The target is a DUF4440 domain-containing protein from Nocardia.

Target sequence: MSADEARLLELLDAQTAAWAAGDGVAFAATFTEDADFVSVIGEFVRGRARLAEVMQQGFDGFMKGTRLSSPRETTIRFPAPDVAVLVTNGVCVLRDGANTCRSEDLSIQTRTAVRVNGQWLFTSFQNTRIRSAP

Starting nanobody, numbered sequentially along the chain: QVQLVESGGGLVQAGGSLRLSCAASGFISGISFSGWYRQAPGKQRELVAAIYKDGSKKYADFVEGRFTISRGNAKNTVYLQMNSLSVEDTAVYYCATLFEIGPDEYILYWGQGTQVTVSS

Structure prediction before any mutation:
Amino acid sequence: MSADEARLLELLDAQTAAWAAGDGVAFAATFTEDADFVSVIGEFVRGRARLAEVMQQGFDGFMKGTRLSSPRETTIRFPAPDVAVLVTNGVCVLRDGANTCRSEDLSIQTRTAVRVNGQWLFTSFQNTRIRSAP
Amino acid sequence: QVQLVESGGGLVQAGGSLRLSCAASGFISGISFSGWYRQAPGKQRELVAAIYKDGSKKYADFVEGRFTISRGNAKNTVYLQMNSLSVEDTAVYYCATLFEIGPDEYILYWGQGTQVTVSS
Repeated sequence: MSADEARLLELLDAQTAAWAAGDGVAFAATFTEDADFVSVIGEFVRGRARLAEVMQQGFDGFMKGTRLSSPRETTIRFPAPDVAVLVTNGVCVLRDGANTCRSEDLSIQTRTAVRVNGQWLFTSFQNTRIRSAP
Repeated sequence: QVQLVESGGGLVQAGGSLRLSCAASGFISGISFSGWYRQAPGKQRELVAAIYKDGSKKYADFVEGRFTISRGNAKNTVYLQMNSLSVEDTAVYYCATLFEIGPDEYILYWGQGTQVTVSS
């Protein structure tokens, strides 16, 4: 019987698999209906339905053929029994068959997950590009 | 600080076997999940097998009964026995372990990977 933290790792894996498949609906299905998604450029996408459309447009265009890297580090915290906060550090979008991230492409991401009717889903996402200190 | 070190990879002919090992150092207790992943060039990293704290196991469909995940007696080592290998199994194999680092807090560590190459 899988523990909640294992379920959350599976949810992350489902998200990266959907990206590699270029499947906007499957990607958005990892989120709650009312989820908030904030991209690395500050684009704010509200709701699963809109997120599926936006992601599909990207997968059909400028994100075609890309994959998500595995994060260098993933942490999971449970501030309440039905609430989790995940941080994935050292991730990037991999292009042109690459298997490793360039340092300038690295990001750190925060997700909040909630358990509703026994199922974990992400309800927020924010992506930050890692920059060198001045 | 935890390090995961994989070993046991190498070159093997199709139909052959390899046993991969993943040893954790620095932090031994509080393991919630241990797993083996693989990544072929240009492909997405994918789960191969997992073993959970309660001893239950999960295998990817492509394993088709050929691989077995297990845990060493001291629980700081996880093994992947790989039998009946085919060319499609060629990849870098990574171990990953999810550690409990405090009440309701977890961190996932990855190993550096070990190459498995299956020749026809």

All structures, and all verdicts on whether a substitution helped binding, were computed rather than measured.

## Design 1: p.Tyr106Met/p.Ile107Arg

With p.Tyr106Met/p.Ile107Arg in CDR3, the nanobody's predicted grip loosened sharply. Binder Tyr106 had touched target Glu5, Ile76 and Phe78, hydrogen-bonding to Glu5 and pairing backbones with Ile76, while binder Ile107 lay against target Glu73 and Thr75. The variant could not be placed reliably, and this design alone could not separate the two substitutions.

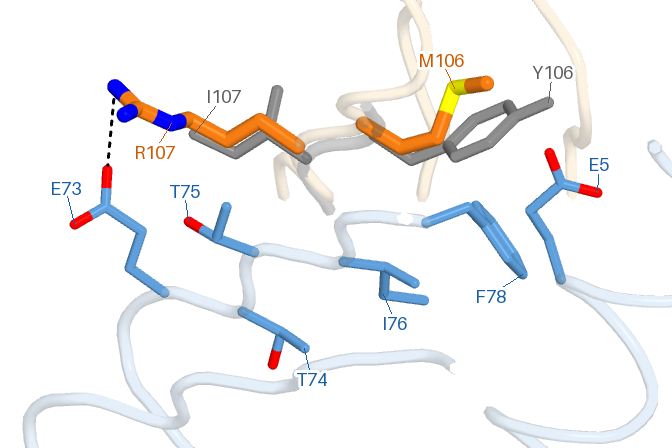
Binder p.Tyr106Met/p.Ile107Arg near target Glu5, Glu73, Thr75, Ile76 and Phe78, with old side chains gray, new ones orange and target residues blue. Throughout, dashed lines are the polar contacts of just the one model drawn; some don't hold up in repeat predictions, and the text doesn't count them.

## Design 2: p.Asp104Asn

The CDR3 substitution p.Asp104Asn increased predicted affinity over the starting nanobody and was carried forward. Both residues rested against target loop residue Phe78 and shared a backbone hydrogen bond with it, while binder Gln44 lost its bond to target Leu68. These contacts did not explain the gain, though removing a negative charge may have suited this acidic target.

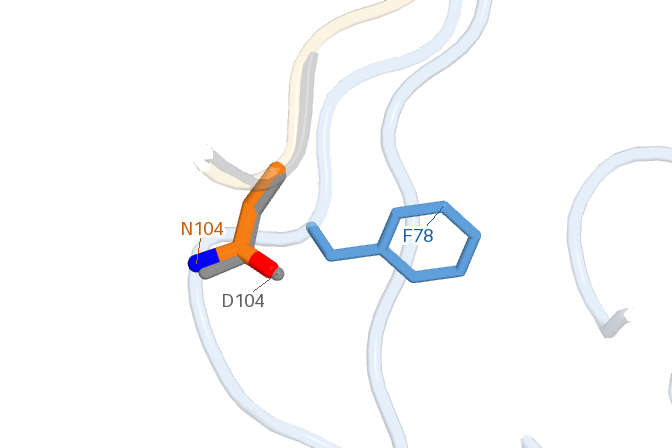
Binder p.Asp104Asn beside target Phe78.

## Design 3: p.Leu108Asn

The modelled affinity of p.Leu108Asn came out behind the best design so far. In CDR3, Leu108 had bridged the target's helical Leu9 and strand residue Thr74. Asparagine kept the Leu9 contact and the backbone bond to Thr74 but stopped packing against that threonine. A polar amide probably suited this greasy spot poorly.

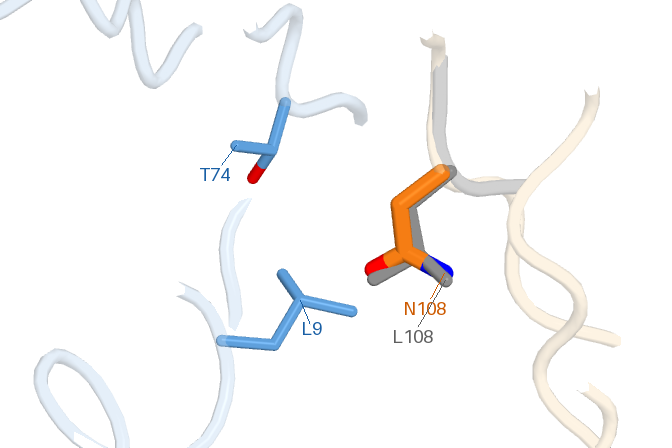
Binder p.Leu108Asn with target Leu9 and Thr74.

## Design 4: p.Asn104Tyr

Against the best design so far, p.Asn104Tyr was computed to be strongly negative for binding. Asparagine had sat against target Phe78, whereas the variant had no dependable binding arrangement. The ring may have been too bulky for this position.

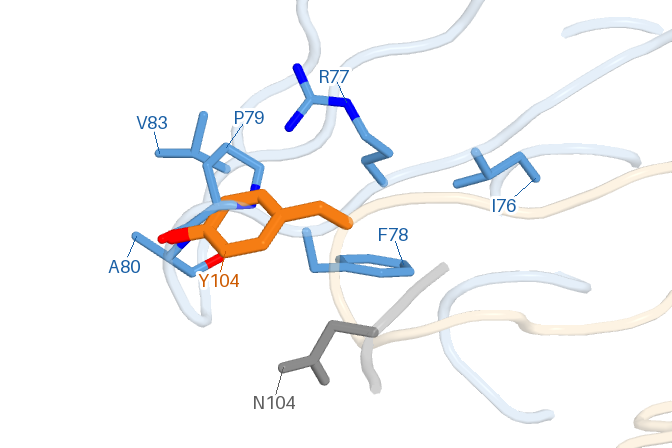
Binder p.Asn104Tyr laid onto the earlier pose, near target Arg77, Phe78 and Pro79.

## Design 5: p.Asn104Gly

The predicted grip of the p.Asn104Gly variant loosened. Glycine preserved the backbone bond to target Phe78 but gave up the packing against it, and may have made CDR3 floppier. Recovering the bond from binder Gln44 to target Leu68 apparently did not compensate.

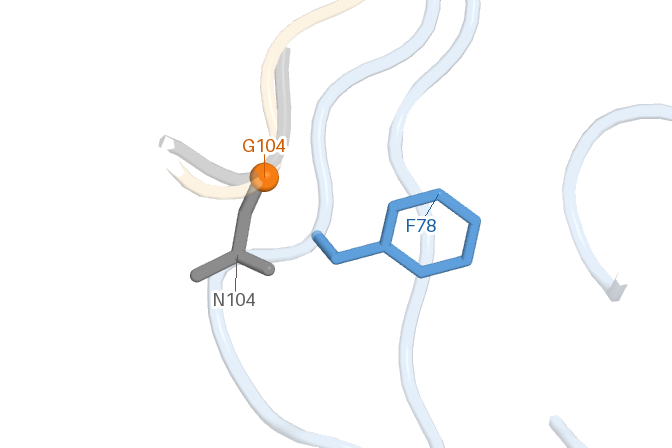
Binder p.Asn104Gly beside target Phe78.

## Design 6: p.Asn104Phe/p.Tyr106Phe

Together, p.Asn104Phe/p.Tyr106Phe greatly decreased predicted affinity. Both original residues had contacted target Phe78, and no trustworthy complex emerged without them. Given design 4, a ring at binder position 104 was a plausible culprit, but the effect of losing the Tyr106 hydroxyl was not isolated.

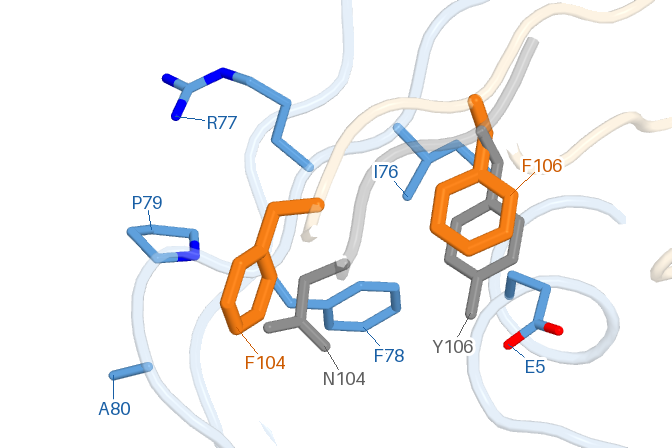
Binder p.Asn104Phe/p.Tyr106Phe laid onto the earlier pose, near target Glu5, Ile76 and Phe78.

## Design 7: p.Leu98Asp/p.Ile107Lys

The computed affinity of p.Leu98Asp/p.Ile107Lys fell behind the best design so far. In CDR3, Leu98 had leaned on target Glu5 and Leu9, and aspartate instead put a negative charge beside Glu5. Binder Lys107 kept isoleucine's contacts and added a salt bridge to target Glu73. The nanobody shifted, gaining some packing but losing hydrogen bonds from its Ser32 and Lys43. Repulsion may have outweighed the new bridge.

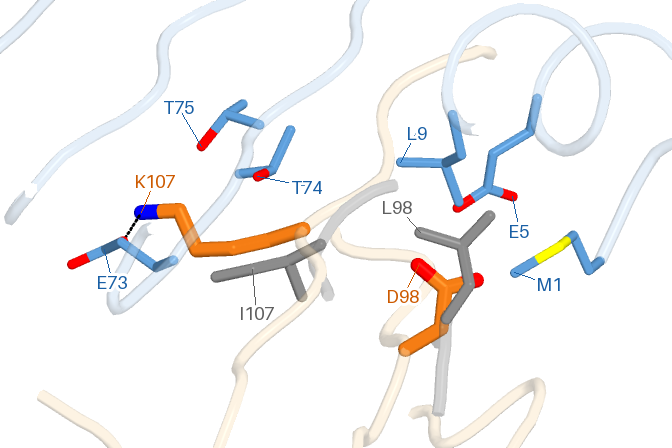
Binder p.Leu98Asp/p.Ile107Lys with target Glu5, Leu9, Glu73 and Thr75.

## Design 8: p.Leu108Ser

The computed outcome of p.Leu108Ser was strongly negative for binding. Serine held the backbone bond to target Thr74 but lost leucine's packing against both Leu9 and Thr74. It was probably too small and polar to span helix and strand, despite a new contact between binder Tyr109 and target Glu73.

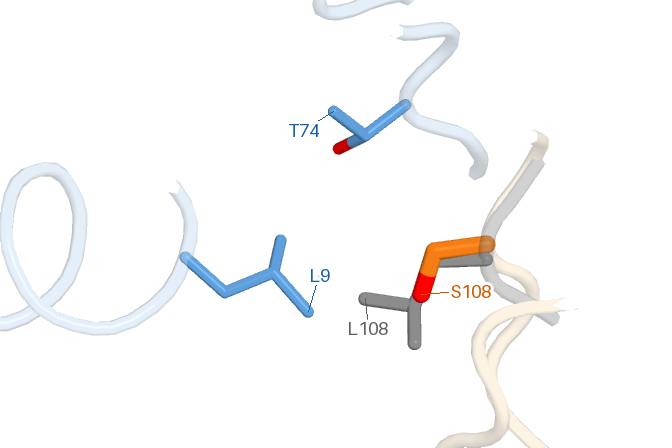
Binder p.Leu108Ser with target Leu9 and Thr74.

## Design 9: p.Leu108Phe

With p.Leu108Phe, the predicted grip stayed about the same, and leucine was retained. Phenylalanine touched target Leu9 and kept the Thr74 backbone bond without packing there, while binder Tyr109 again reached target Glu73. Asparagine had made the same direct contacts yet fared worse, suggesting that hydrophobicity mattered more than exact shape.

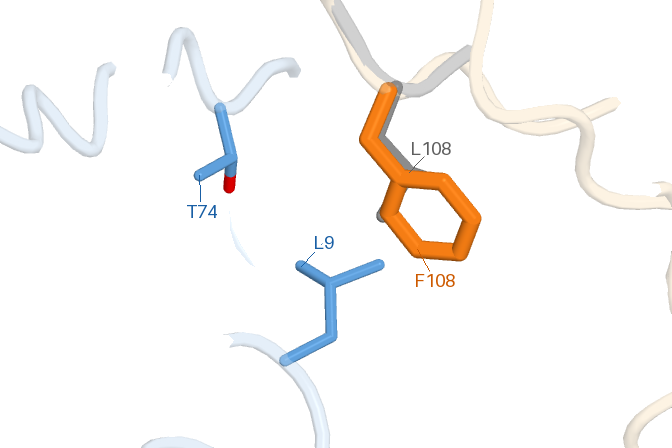
Binder p.Leu108Phe with target Leu9 and Thr74.

## Design 10: p.Tyr106Gly

The p.Tyr106Gly substitution cut predicted affinity severely. In the best design so far, Tyr106 lay against target Glu5 and Phe78 and paired backbones with Ile76. With glycine, the nanobody's position became uncertain, suggesting that the side chain helped anchor CDR3.

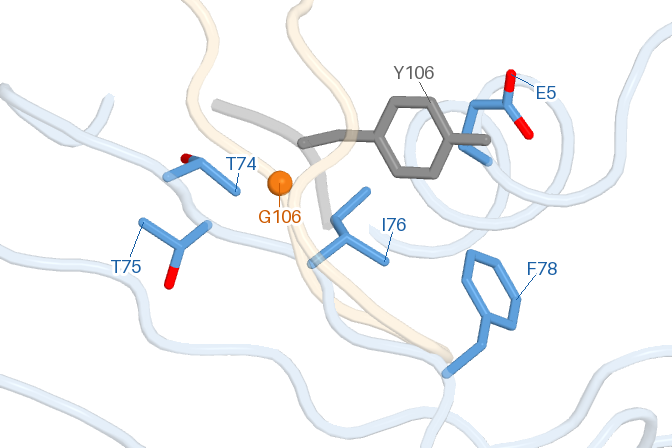
Binder p.Tyr106Gly laid onto the earlier pose, near target Glu5, Ile76 and Phe78.

## Design 11: p.Glu105Leu

The modelled affinity of p.Glu105Leu came out roughly even with the best design so far, and the substitution was not kept. Both side chains at this CDR3 position rested against target Arg77. Glutamate had formed no salt bridge with it, which may be why its charge was dispensable.

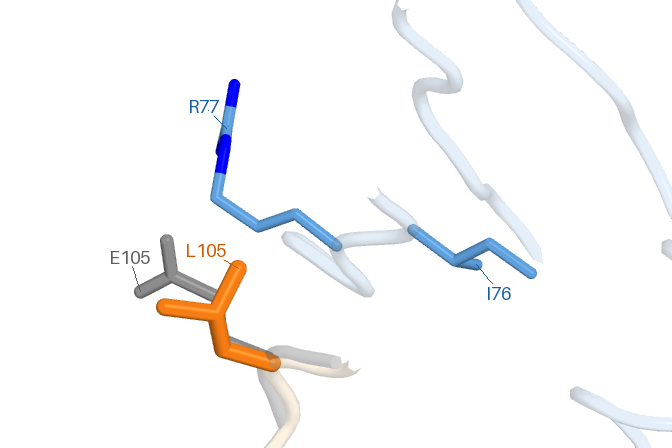
Binder p.Glu105Leu with target Ile76 and Arg77.

## Design 12: p.Tyr106Ile

For p.Tyr106Ile, the computed effect on binding was heavily negative. Isoleucine touched target Glu5 and Ile76 and kept the backbone bond, but missed Phe78. The nanobody shifted, picking up contacts with target Met1, Pro71 and Glu73 while its own Ser32 and Lys43 lost hydrogen bonds. Hydrophobicity alone apparently could not replace the ring's reach and flat face.

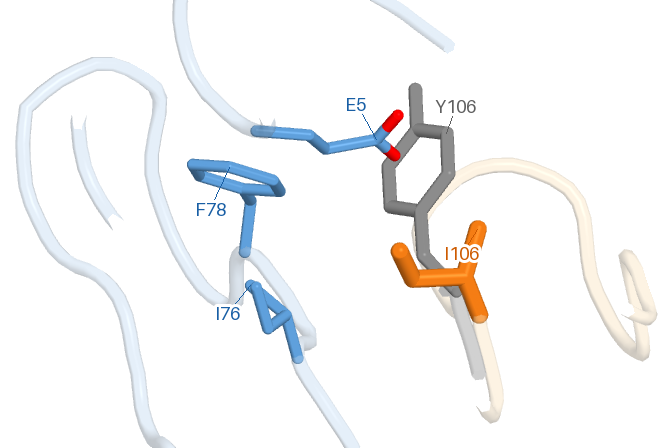
Binder p.Tyr106Ile with target Glu5, Ile76 and Phe78.

## Design 13: p.Ile107Arg

The predicted grip of the p.Ile107Arg variant tightened, making it the best design so far. Arginine preserved the packing against target Glu73 and Thr75 and added a salt bridge to Glu73, the likely source of the gain. Binder Gln44 also regained its bond to target Leu68. In hindsight, this pointed to p.Tyr106Met as the problem in design 1.

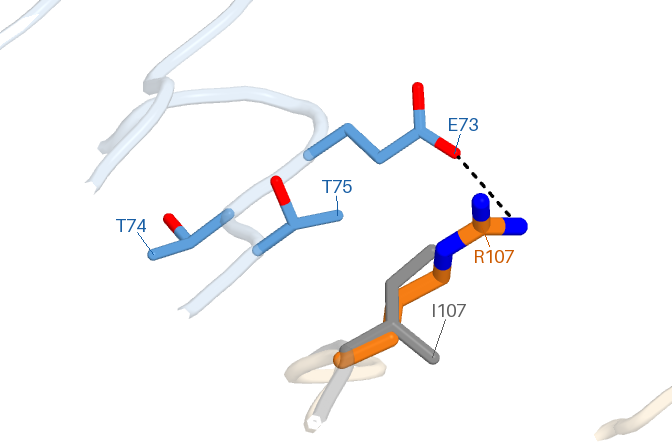
Binder p.Ile107Arg with target Glu73, Thr74 and Thr75.

## Design 14: p.Phe33Ile/p.Tyr52Leu

The p.Phe33Ile/p.Tyr52Leu pair increased predicted affinity, and both were carried forward. In CDR1, Ile33 traded phenylalanine's contact with target Leu9 for Glu5 and Ala6. In CDR2, Tyr52 had touched target Ser2 and Ala6 and hydrogen-bonded to Glu10, whereas leucine only grazed Ala3 and Ala6. Binder framework residue Tyr37 newly met target Asp13. Smaller side chains may have let the helix settle better, but neither substitution could be credited alone.

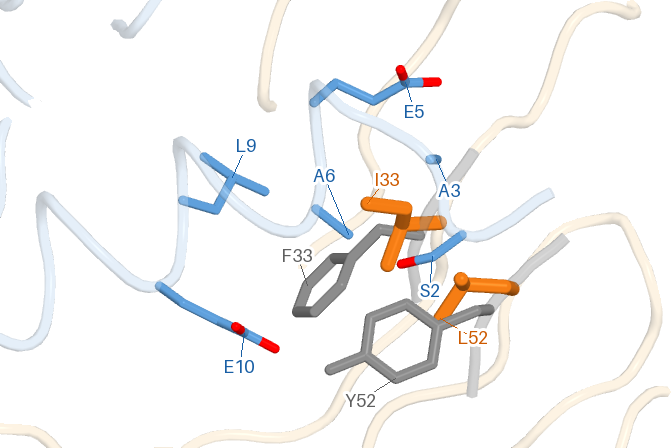
Binder p.Phe33Ile/p.Tyr52Leu with target Glu5, Ala6, Leu9 and Glu10.

## Design 15: p.Ile33Leu/p.Asp54Tyr

The predicted affinity of p.Ile33Leu/p.Asp54Tyr came out far behind the best design so far. Binder Leu33 kept target Ala6 but lost Glu5. In CDR2, Asp54 had brushed target Met1, while tyrosine found no lasting partner. Binder Tyr37 also left target Asp13. These modest changes did not fully explain so large a drop, or show which substitution caused it.

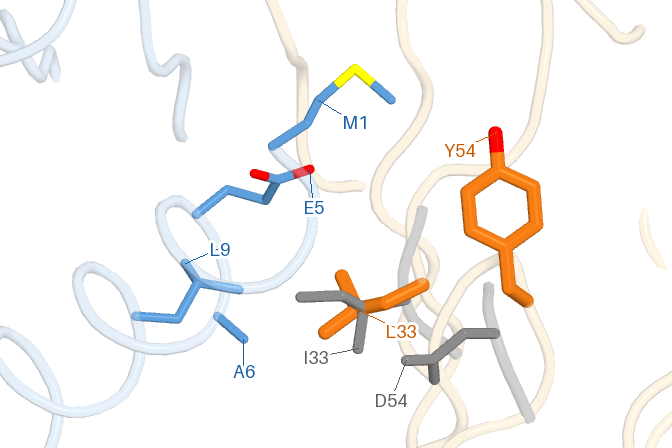
Binder p.Ile33Leu/p.Asp54Tyr with target Met1, Glu5, Ala6 and Leu9.

## What the target wants from a binder

The overall best was design 14, carrying p.Phe33Ile/p.Tyr52Leu/p.Asp104Asn/p.Ile107Arg. It had a confidently modelled interface and was predicted to bind far better than the starting nanobody.

Final sequence: QVQLVESGGGLVQAGGSLRLSCAASGFISGISISGWYRQAPGKQRELVAAILKDGSKKYADFVEGRFTISRGNAKNTVYLQMNSLSVEDTAVYYCATLFEIGPNEYRLYWGQGTQVTVSS

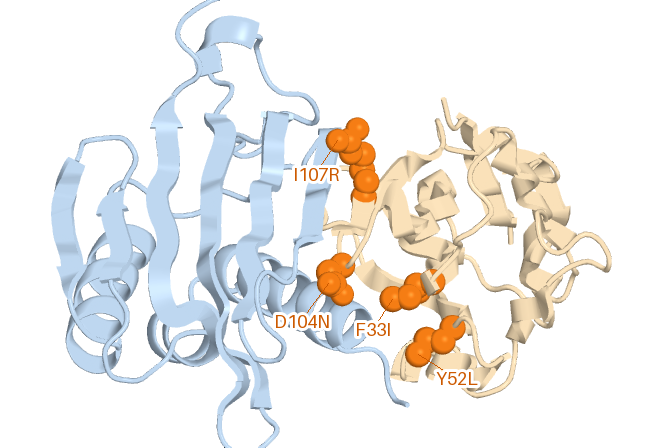
The final complex, with the target pale blue, the binder pale orange and side chains differing from the start as orange spheres.

The predictions favored a CDR3 running along the target's strand and adjoining loop, with binder positions 104, 106 and 108 pairing backbones with target Phe78, Ile76 and Thr74. They preferred a compact, neutral asparagine at 104, tyrosine at 106, and a sizeable hydrophobic residue at 108. Position 105 accepted glutamate or leucine. Arginine was favored at 107, although its salt bridge was absent from the final model, where it packed only against target Thr75.

Facing the target's helix, the predictions favored the aliphatic pair Ile33 and Leu52. Binder Ser32, Tyr37, Lys58 and framework residues 42 to 45 supplied polar contacts but were never varied.

The modelled results argued against tyrosine or glycine at binder position 104, losing the ring at 106, and small polar residues at 108. Less certainly, since they were tested only in pairs, they also discouraged an acid at 98 beside target Glu5 and the combination of Leu33 with Tyr54.